Swapping residues in a nanobody against a clan AA aspartic protease

The target is a clan AA aspartic protease from Eubacteriales, possibly a single domain of it: MRIEHRDGLLFTSIKITYKGNSKIINDVVIDTGAATSIIAYDAVEDMGIHVEAGDRIMEYCSADGKKYNGFIKKLNEIKIGSQSINDIEIDFGTIDNSGQIKASIGLDILTKVGAVIDLKNFDFIVN

The starting nanobody, numbered sequentially along its chain: QVQLQESGGGLVQAGGSLRLSCAASGNIKSPYYMGWYRQAPGKEREFVAAISRSGYTTYADSVKGRFTISRDNAKNTVYLQMNSLKPEDTAVYYCASILYTYWGQGTQVTVSS

The two are predicted to dock like this:
């Protein structure tokens, strides 16, 4: 699976499924320095992922040192290359104000799919 | 950093209407979610309505069909149109931004029977 190296970051794509709707999300940062993964609000609103009255809310600290709240949804599936994770809880929130980053995939997912990052060939390999 | 200022509260008879406004200011540009909560005396603060930057709305069941949330992204302002008011709607109404990261001071709404 291909990695795009731009702006000092490593970008890839994922596919998510929620309540029978699937979407490919581009501009996904691979972030080995993050413990948890997060998807941007604006990346998913068109597929029906919105905050709702009963949703669990969590606070996170962004790279600018400010604290923000996000909401949690359980996705039916997240697909990264040939690997899929079913019934996974993912945080949805604000990642950056420019909208250039649509998601950040952290160690919670990278370790689960056994990710290998090949910086010589810019390949993202999941087994 | 972010300040929220509510206005438009007051006293109204049952069946009447009020329109609340909340202007956001500070170093935040067009928060993705803005919304309203309310707290009646002796009760916990409860969700009323939220609106996304693109205009998607979510309502508590108790206000669906009577309340309408809207926003003006250029002014960083959110509105709550409250129709068919009931005494049970009596509360302090709070504006909230970025999923309750920032709160306003509250505006009193009193609905008399």
């Amino acid at each position: 699976m291909r990695i795009e190296h731009r702006d000092g970051l490593l970008f890839t794509s994922i596919k998510i499924t929620y309540k029978g709707n699937s979407k490919i999300i581009n501009d996904v940062v691979i972030d080995t320095g993050a413990a948890t993964s997060i998807i941007a609000y604006d990346a998913v609103e068109d597929m029906g992922i919105h905050v709702e009255a009963g949703d669990r809310i969590m606070e996170y600290c962004s790279a600018d040192g400010k604290k923000y709240n996000g909401f949690i949804k359980k996705l039916n599936e997240i697909k990264i290359g040939s690997q899929s994770i079913n019934d996974i809880e993912i945080d949805f929130g604000t990642i950056d104000n420019s909208g250039q980053i649509k998601a950040s995939i952290g160690l919670d997912i990278l370790t689960k799919v056994g990710a290998v990052i090949d910086l010589k060939n810019f390949d993202f390999i999941v087994n | 950093q972010v300040q929220l200022q509510e206005s438009g509260g007051g006293l109204v008879q049952a069946g009447g209407s009020l329109r609340l406004s909340c202007a956001a200011s500070g170093n935040i540009k067009s928060p993705y979610y803005m919304g309203w909560y309310r707290q009646a005396p002796g009760k916990e603060r409860e969700f009323v309505a939220a609106i996304s930057r693109s205009g998607y709305t979510t309502y508590a069941d108790s206000v669906k069909g009577r309340f309408t949330i809207s926003r003006d992204n250029a002014k960083n302002t959110v509105y709550l149109q409250m129709n068919s008011l009931k005494p049970e709607d009596t509360a302090v109404y709070y504006c909230a931004s970025i999923l309750y990261t920032y709160w306003g001071q509250g505006t009193q709404v009193t609905v008399s029977s």

Every structure and binding outcome here was predicted by computation, and none was measured.

Variant 1. S52->G + T58->E was made on the starting nanobody, the initial template. In CDR2, S52 had hydrogen-bonded to target E45, and T58 to the backbone of target V51. The result was a predicted loss, and the template stayed. The variant could not be placed reliably on the target. Both swaps removed a hydroxyl, and the glutamate may also have been unwelcome near the target's acidic E52.

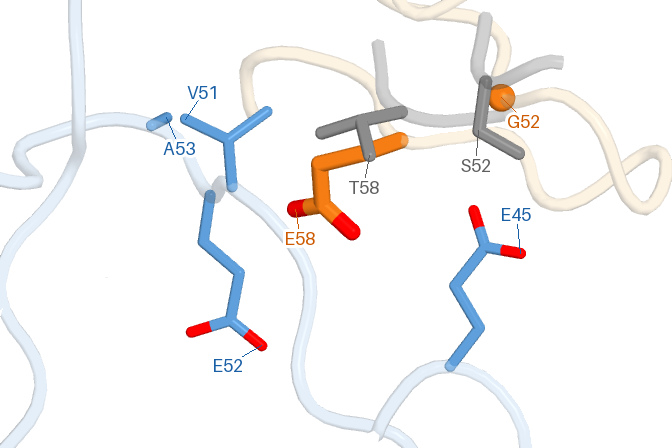
S52->G + T58->E near target E45, V51, E52 and A53, with old side chains in gray, new ones in orange and target residues in blue. Throughout, dashed lines are the polar contacts of just the one model drawn; the text counts only contacts that most of the models share.

Variant 2. T58->L + L99->R + Y100->F changed the partner of the target's V51 backbone and two CDR3 residues. L99 had nestled among target Y41, V51, I57, N69, G70 and F71, with a backbone hydrogen bond to N69, while Y100 lay against target I57. The modelled interaction got weaker, and no dependable binding arrangement emerged. Putting a charge into the largely hydrophobic site of L99 was a plausible cause, as was losing the hydroxyl at 58.

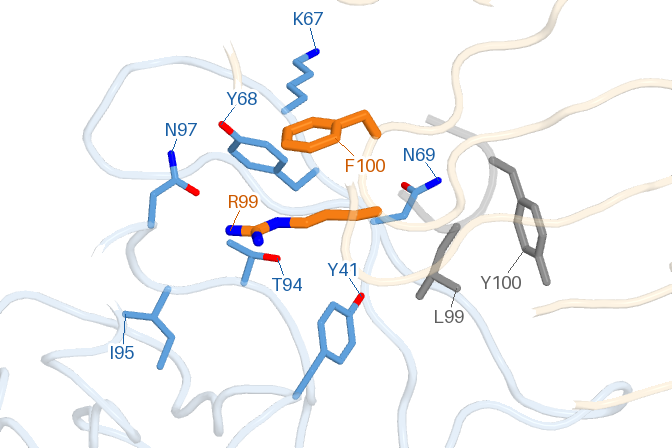
L99->R + Y100->F, laid onto the template's pose, near target Y41, K67, Y68 and N69.

Variant 3. In Y32->F + T101->G, the CDR1 tyrosine had rested on target Y41, D42 and E45 and hydrogen-bonded to E45, while T101 in CDR3 had bonded to the target's N69 backbone. The pair brought a large predicted gain and became the template. The nanobody shifted: F32 made no lasting contact, and G101 formed a backbone-to-backbone hydrogen bond with target K67. Binder R53 gained a salt bridge to target D42, F47 reached target E52, and the S97 backbone bonded to target N69, although S52 and S54 let go of E45. Glycine may have let CDR3 settle against the target's main chain, but neither swap was tested alone.

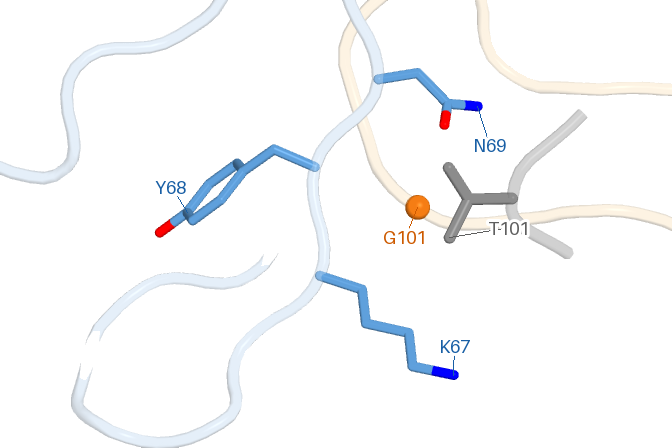
T101->G beside target K67, Y68 and N69.

Variant 4. S30->E + T58->S altered a CDR1 serine with no steady partner and the threonine bonded to the target's V51 backbone. The computed outcome was essentially neutral, so the template was unchanged. E30 stayed clear of the target and S58 kept the hydrogen bond, while binder Y56 bonded to target E52 and W103 met target I57. The hydroxyl at 58 seemed to matter more than the methyl group.

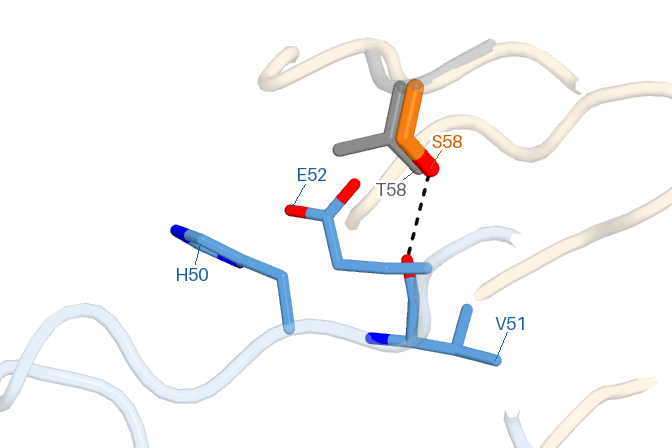
T58->S beside target H50, V51 and E52.

Variant 5. Y33->N + G101->L replaced a CDR1 tyrosine that lay against target Y41 and V51 and hydrogen-bonded to the V51 backbone, along with the glycine bonded to target K67. This was computed to be strongly unfavorable, and it yielded no trustworthy complex. Asparagine probably lacked the tyrosine's reach and packing surface, and leucine may have crowded the backbone contact at 101.

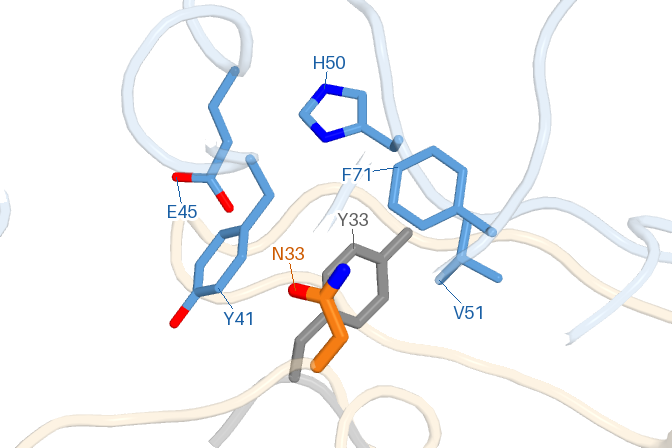
Y33->N among target Y41, E45, H50, V51 and F71.

Variant 6. I98->R + L99->Q acted on CDR3. In the template, I98 touched target V51 and F71, and L99 sat against target Y41, F71 and G93 with a backbone hydrogen bond to T94. A large predicted loss followed, with the nanobody's position left uncertain. Charged and polar side chains would pay to shed their water against this hydrophobic patch, which likely explained the result.

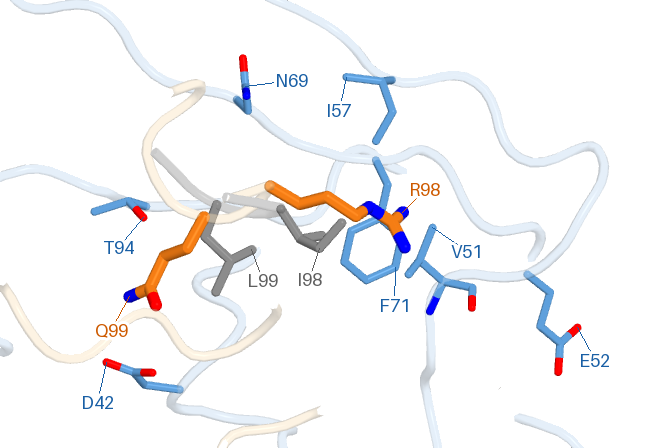
I98->R + L99->Q, laid onto the template's pose, near target V51, I57, N69 and F71.

Variant 7. Y33->I + Y56->Q + G101->I removed the tyrosine on target Y41 and V51, a CDR2 tyrosine resting on target H50, and the glycine bonded to target K67. The modelled interaction got much weaker, and no reliable pose was found. Any of these could have contributed, since two aromatic rings were gone and a branched side chain restricted the backbone at 101.

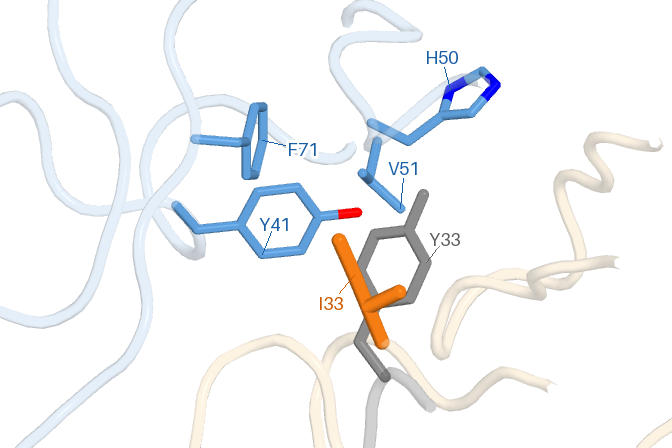
Y33->I near target Y41, H50, V51 and F71.

Variant 8. Before Y33->P + Y56->H + I98->M, binder Y33 had covered target Y41 and V51, Y56 had leaned on H50, and I98 had met V51 and F71. The combination was computed to be highly unfavorable, with no convincing placement on the target. Proline could not supply the tyrosine's hydrogen bond and may have distorted the backbone, though the milder swaps could not be cleared of blame.

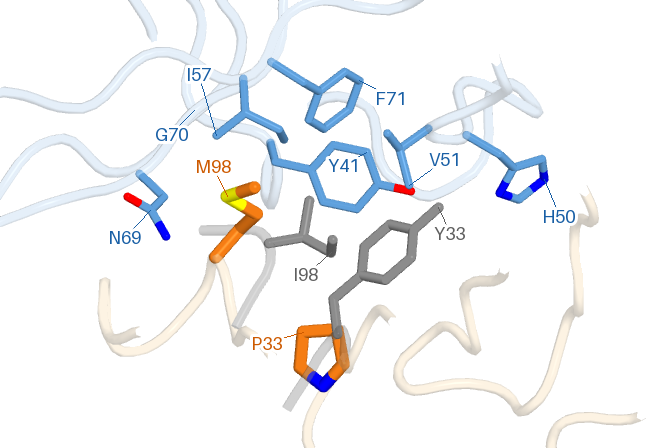
Y33->P + I98->M, laid onto the template's pose, near target Y41, V51, I57 and F71.

Variant 9. Y33->L + R53->Y exchanged the tyrosine bonded to the target's V51 backbone and a CDR2 arginine that formed salt bridges with target D42 and E45. It came out as a predicted loss. L33 still packed against Y41 and V51 but made no hydrogen bond, and Y53 only grazed E45. Binder S52 and S54 regained their bonds to E45, while I98 left V51 and F71. The recovered bonds apparently did not make up for the lost charge pairing and other contacts.

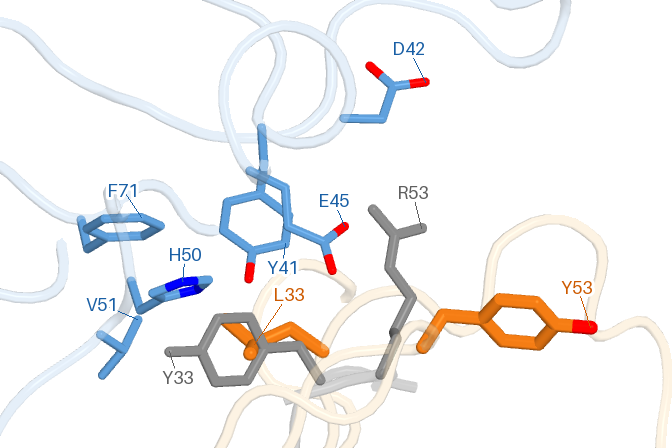
Y33->L + R53->Y near target Y41, D42, E45 and V51.

Variant 10. K29->S + S30->E + S54->R changed two CDR1 residues and one in CDR2, none of which had a steady target contact. The modelled interaction got much stronger, and this became the template. R54 formed salt bridges with target D42 and E45, while S29 and E30 merely brushed target N97. Binder A50 met target V51, S52 bonded to E45 again, and the I98 backbone bonded to target N69 as S97 and Y100 released it. Added positive charge facing the acidic helix was the likeliest cause, although the CDR1 swaps may have helped.

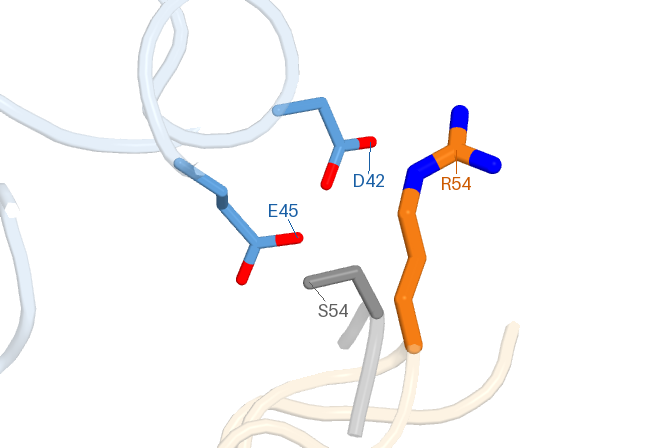
S54->R beside target D42 and E45, with the earlier binder laid onto the variant's pose.

Variant 11. R54->S + I98->L took out the arginine paired with target D42 and E45, and the isoleucine that touched target V51 and bonded through its backbone to N69. This was computed to be unfavorable. S54 hardly reached E45, and L98 kept the V51 contact without the backbone bond. Binder R53 picked up E45, but S52 lost it, and L99 lost its backbone bond to target N69. The result fitted a useful role for R54, though the disturbed CDR3 could also have been responsible.

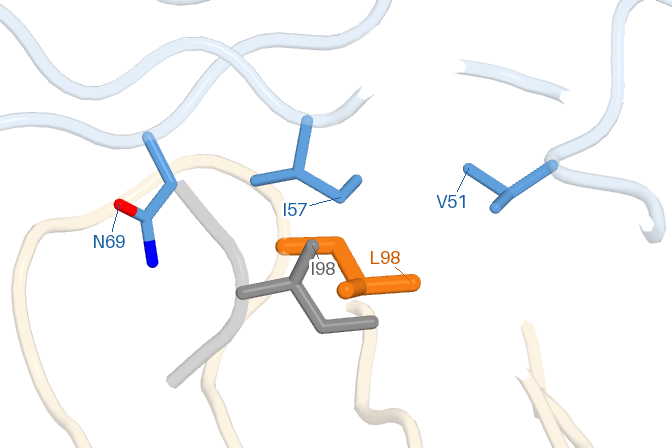
I98->L near target V51, I57 and N69.

Variant 12. A50->L + S52->G involved two small CDR2 residues, the alanine against target V51 and the serine hydrogen-bonded to target E45. The predicted loss was large. The nanobody moved, L50 lay against target H50 instead, and G52 scarcely touched E45. Binder Y33 and T58 both lost their bonds to the target's V51 backbone, despite new packing by F32 and Y33. Leucine may have been too bulky for this spot, while glycine had no hydroxyl to offer.

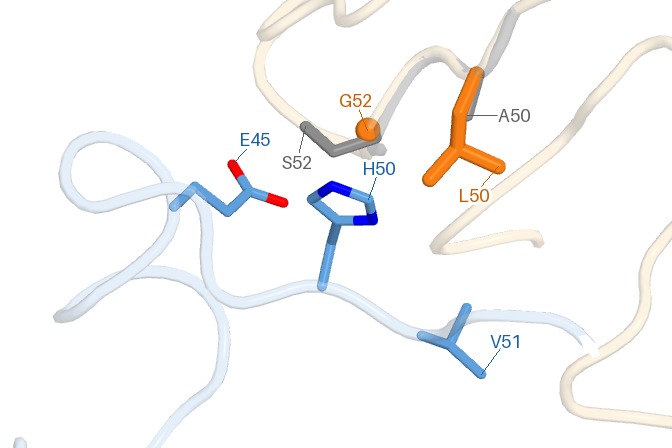
A50->L + S52->G near target E45, H50 and V51, with the earlier binder laid onto the variant's pose.

Variant 13. In R53->S + T58->V, the arginine had formed a salt bridge with target D42, and the threonine had touched target E52 while bonding to the V51 backbone. The modelled interaction weakened sharply, leaving no credible pose. Valine has nearly the shape of threonine but no hydroxyl, so the result agreed with a need for that group. Losing the charge at 53 was an equally reasonable explanation.

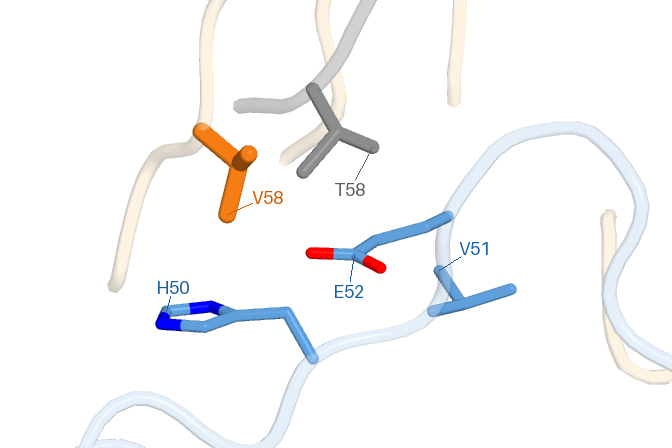
T58->V beside target H50, V51 and E52.

Variant 14. E30->A + P31->L lay at the edge of CDR1, where E30 only brushed target N97 and P31 had no lasting contact. It proved to be a large predicted loss. Neither new residue engaged the target, yet binder R53 and R54 both lost their salt bridges to target D42, and A50 left target V51. Contacts at the swapped sites did not explain this, and an indirect change in loop shape was one possibility.

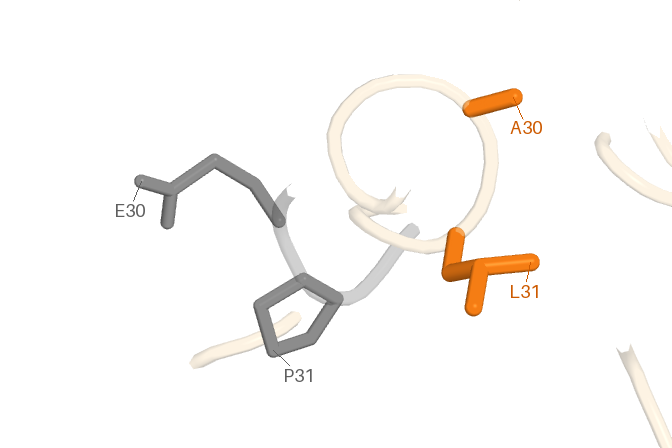
E30->A + P31->L, with the earlier binder laid onto the variant's pose and no target residue close enough to be drawn.

Variant 15. Y33->I + L99->F + Y100->W again replaced the tyrosine on target Y41 and V51. L99 had packed against target Y41, F71 and G93 and bonded backbone-to-backbone with N69, while Y100 had skimmed target K67, Y68, N69 and T94. The set was computed to be strongly unfavorable. I33 kept the packing but lost the bond to V51, F99 kept the leucine's contacts and added target G70, and W100 lay on target Y68. Binder A50 left V51, and R54 lost target D42. The extra aromatic bulk may have fitted poorly, or simply failed to offset the missing tyrosine bond.

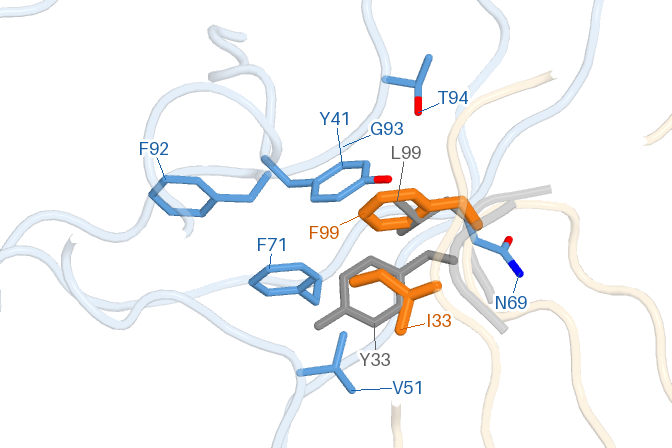
Y33->I + L99->F near target Y41, V51, N69, F71 and G93.

Variant 16. P31->I + F32->D changed two CDR1 residues that had no steady hold on the target. The outcome was a predicted gain, and both swaps were kept. I31 remained out of contact, but D32 packed against target Y41 and hydrogen-bonded to it. Binder S52 and the R53 backbone also engaged Y41, while R54 gave up its salt bridge to target D42. A short hydrogen-bond acceptor probably suited the target tyrosine's hydroxyl, though I31 may have contributed by reshaping the loop.

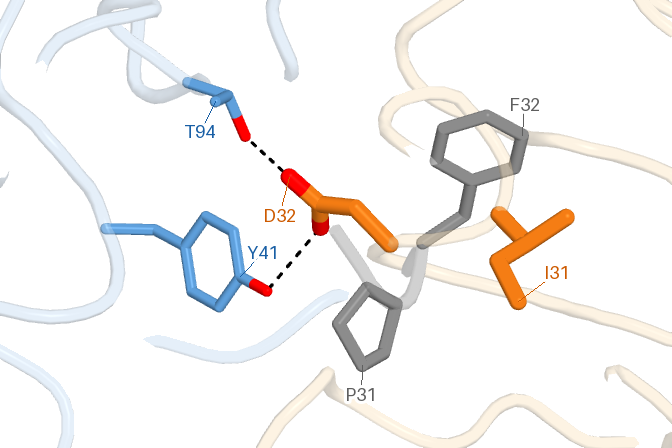
P31->I + F32->D near target Y41 and T94.

Variant 16 was the best design overall, with a confidently modelled interface and a large predicted gain over the start. It carried K29->S + S30->E + P31->I + Y32->D + S54->R + T101->G.

Its sequence: QVQLQESGGGLVQAGGSLRLSCAASGNISEIDYMGWYRQAPGKEREFVAAISRRGYTTYADSVKGRFTISRDNAKNTVYLQMNSLKPEDTAVYYCASILYGYWGQGTQVTVSS

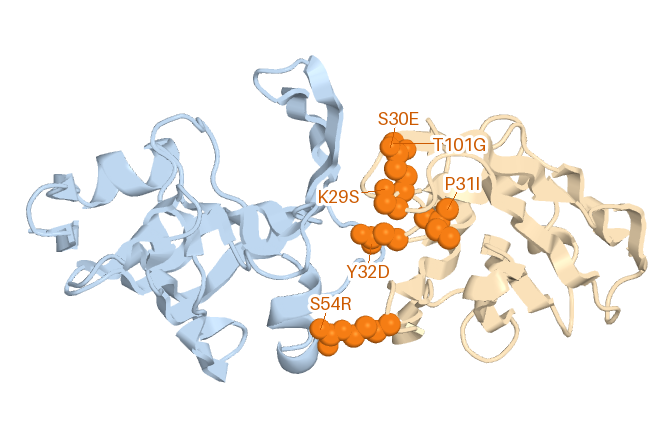
The whole final complex, with the target in pale blue, the binder in pale orange and side chains that differ from the start as orange spheres.

The predictions favored a binder that surrounded target Y41 and hydrogen-bonded to the target's backbone at V51 and N69. On the binder, that meant tyrosine at 33 for both packing and a hydrogen bond, a small hydroxyl side chain at 58, and isoleucine and leucine at 98 and 99, with L99 against the target's Y41 and F71. Binder F47, a small A50 and Y56 covered the target loop from H50 to A53. Arginine at 53 and serine at 52 suited the target's acidic D42 and E45. Arginine at 54, aspartate at 32 and glycine at 101 each arrived with a predicted gain, although R54 was not among the final design's steady contacts.

The predictions disfavored replacing binder Y33, removing the hydroxyl at 52 or 58, dropping either CDR2 arginine, putting polar or charged side chains at 98 and 99, and adding bulk at 50 or 101. Because every variant combined swaps, these preferences remain inferences, best supported where the same pattern recurred.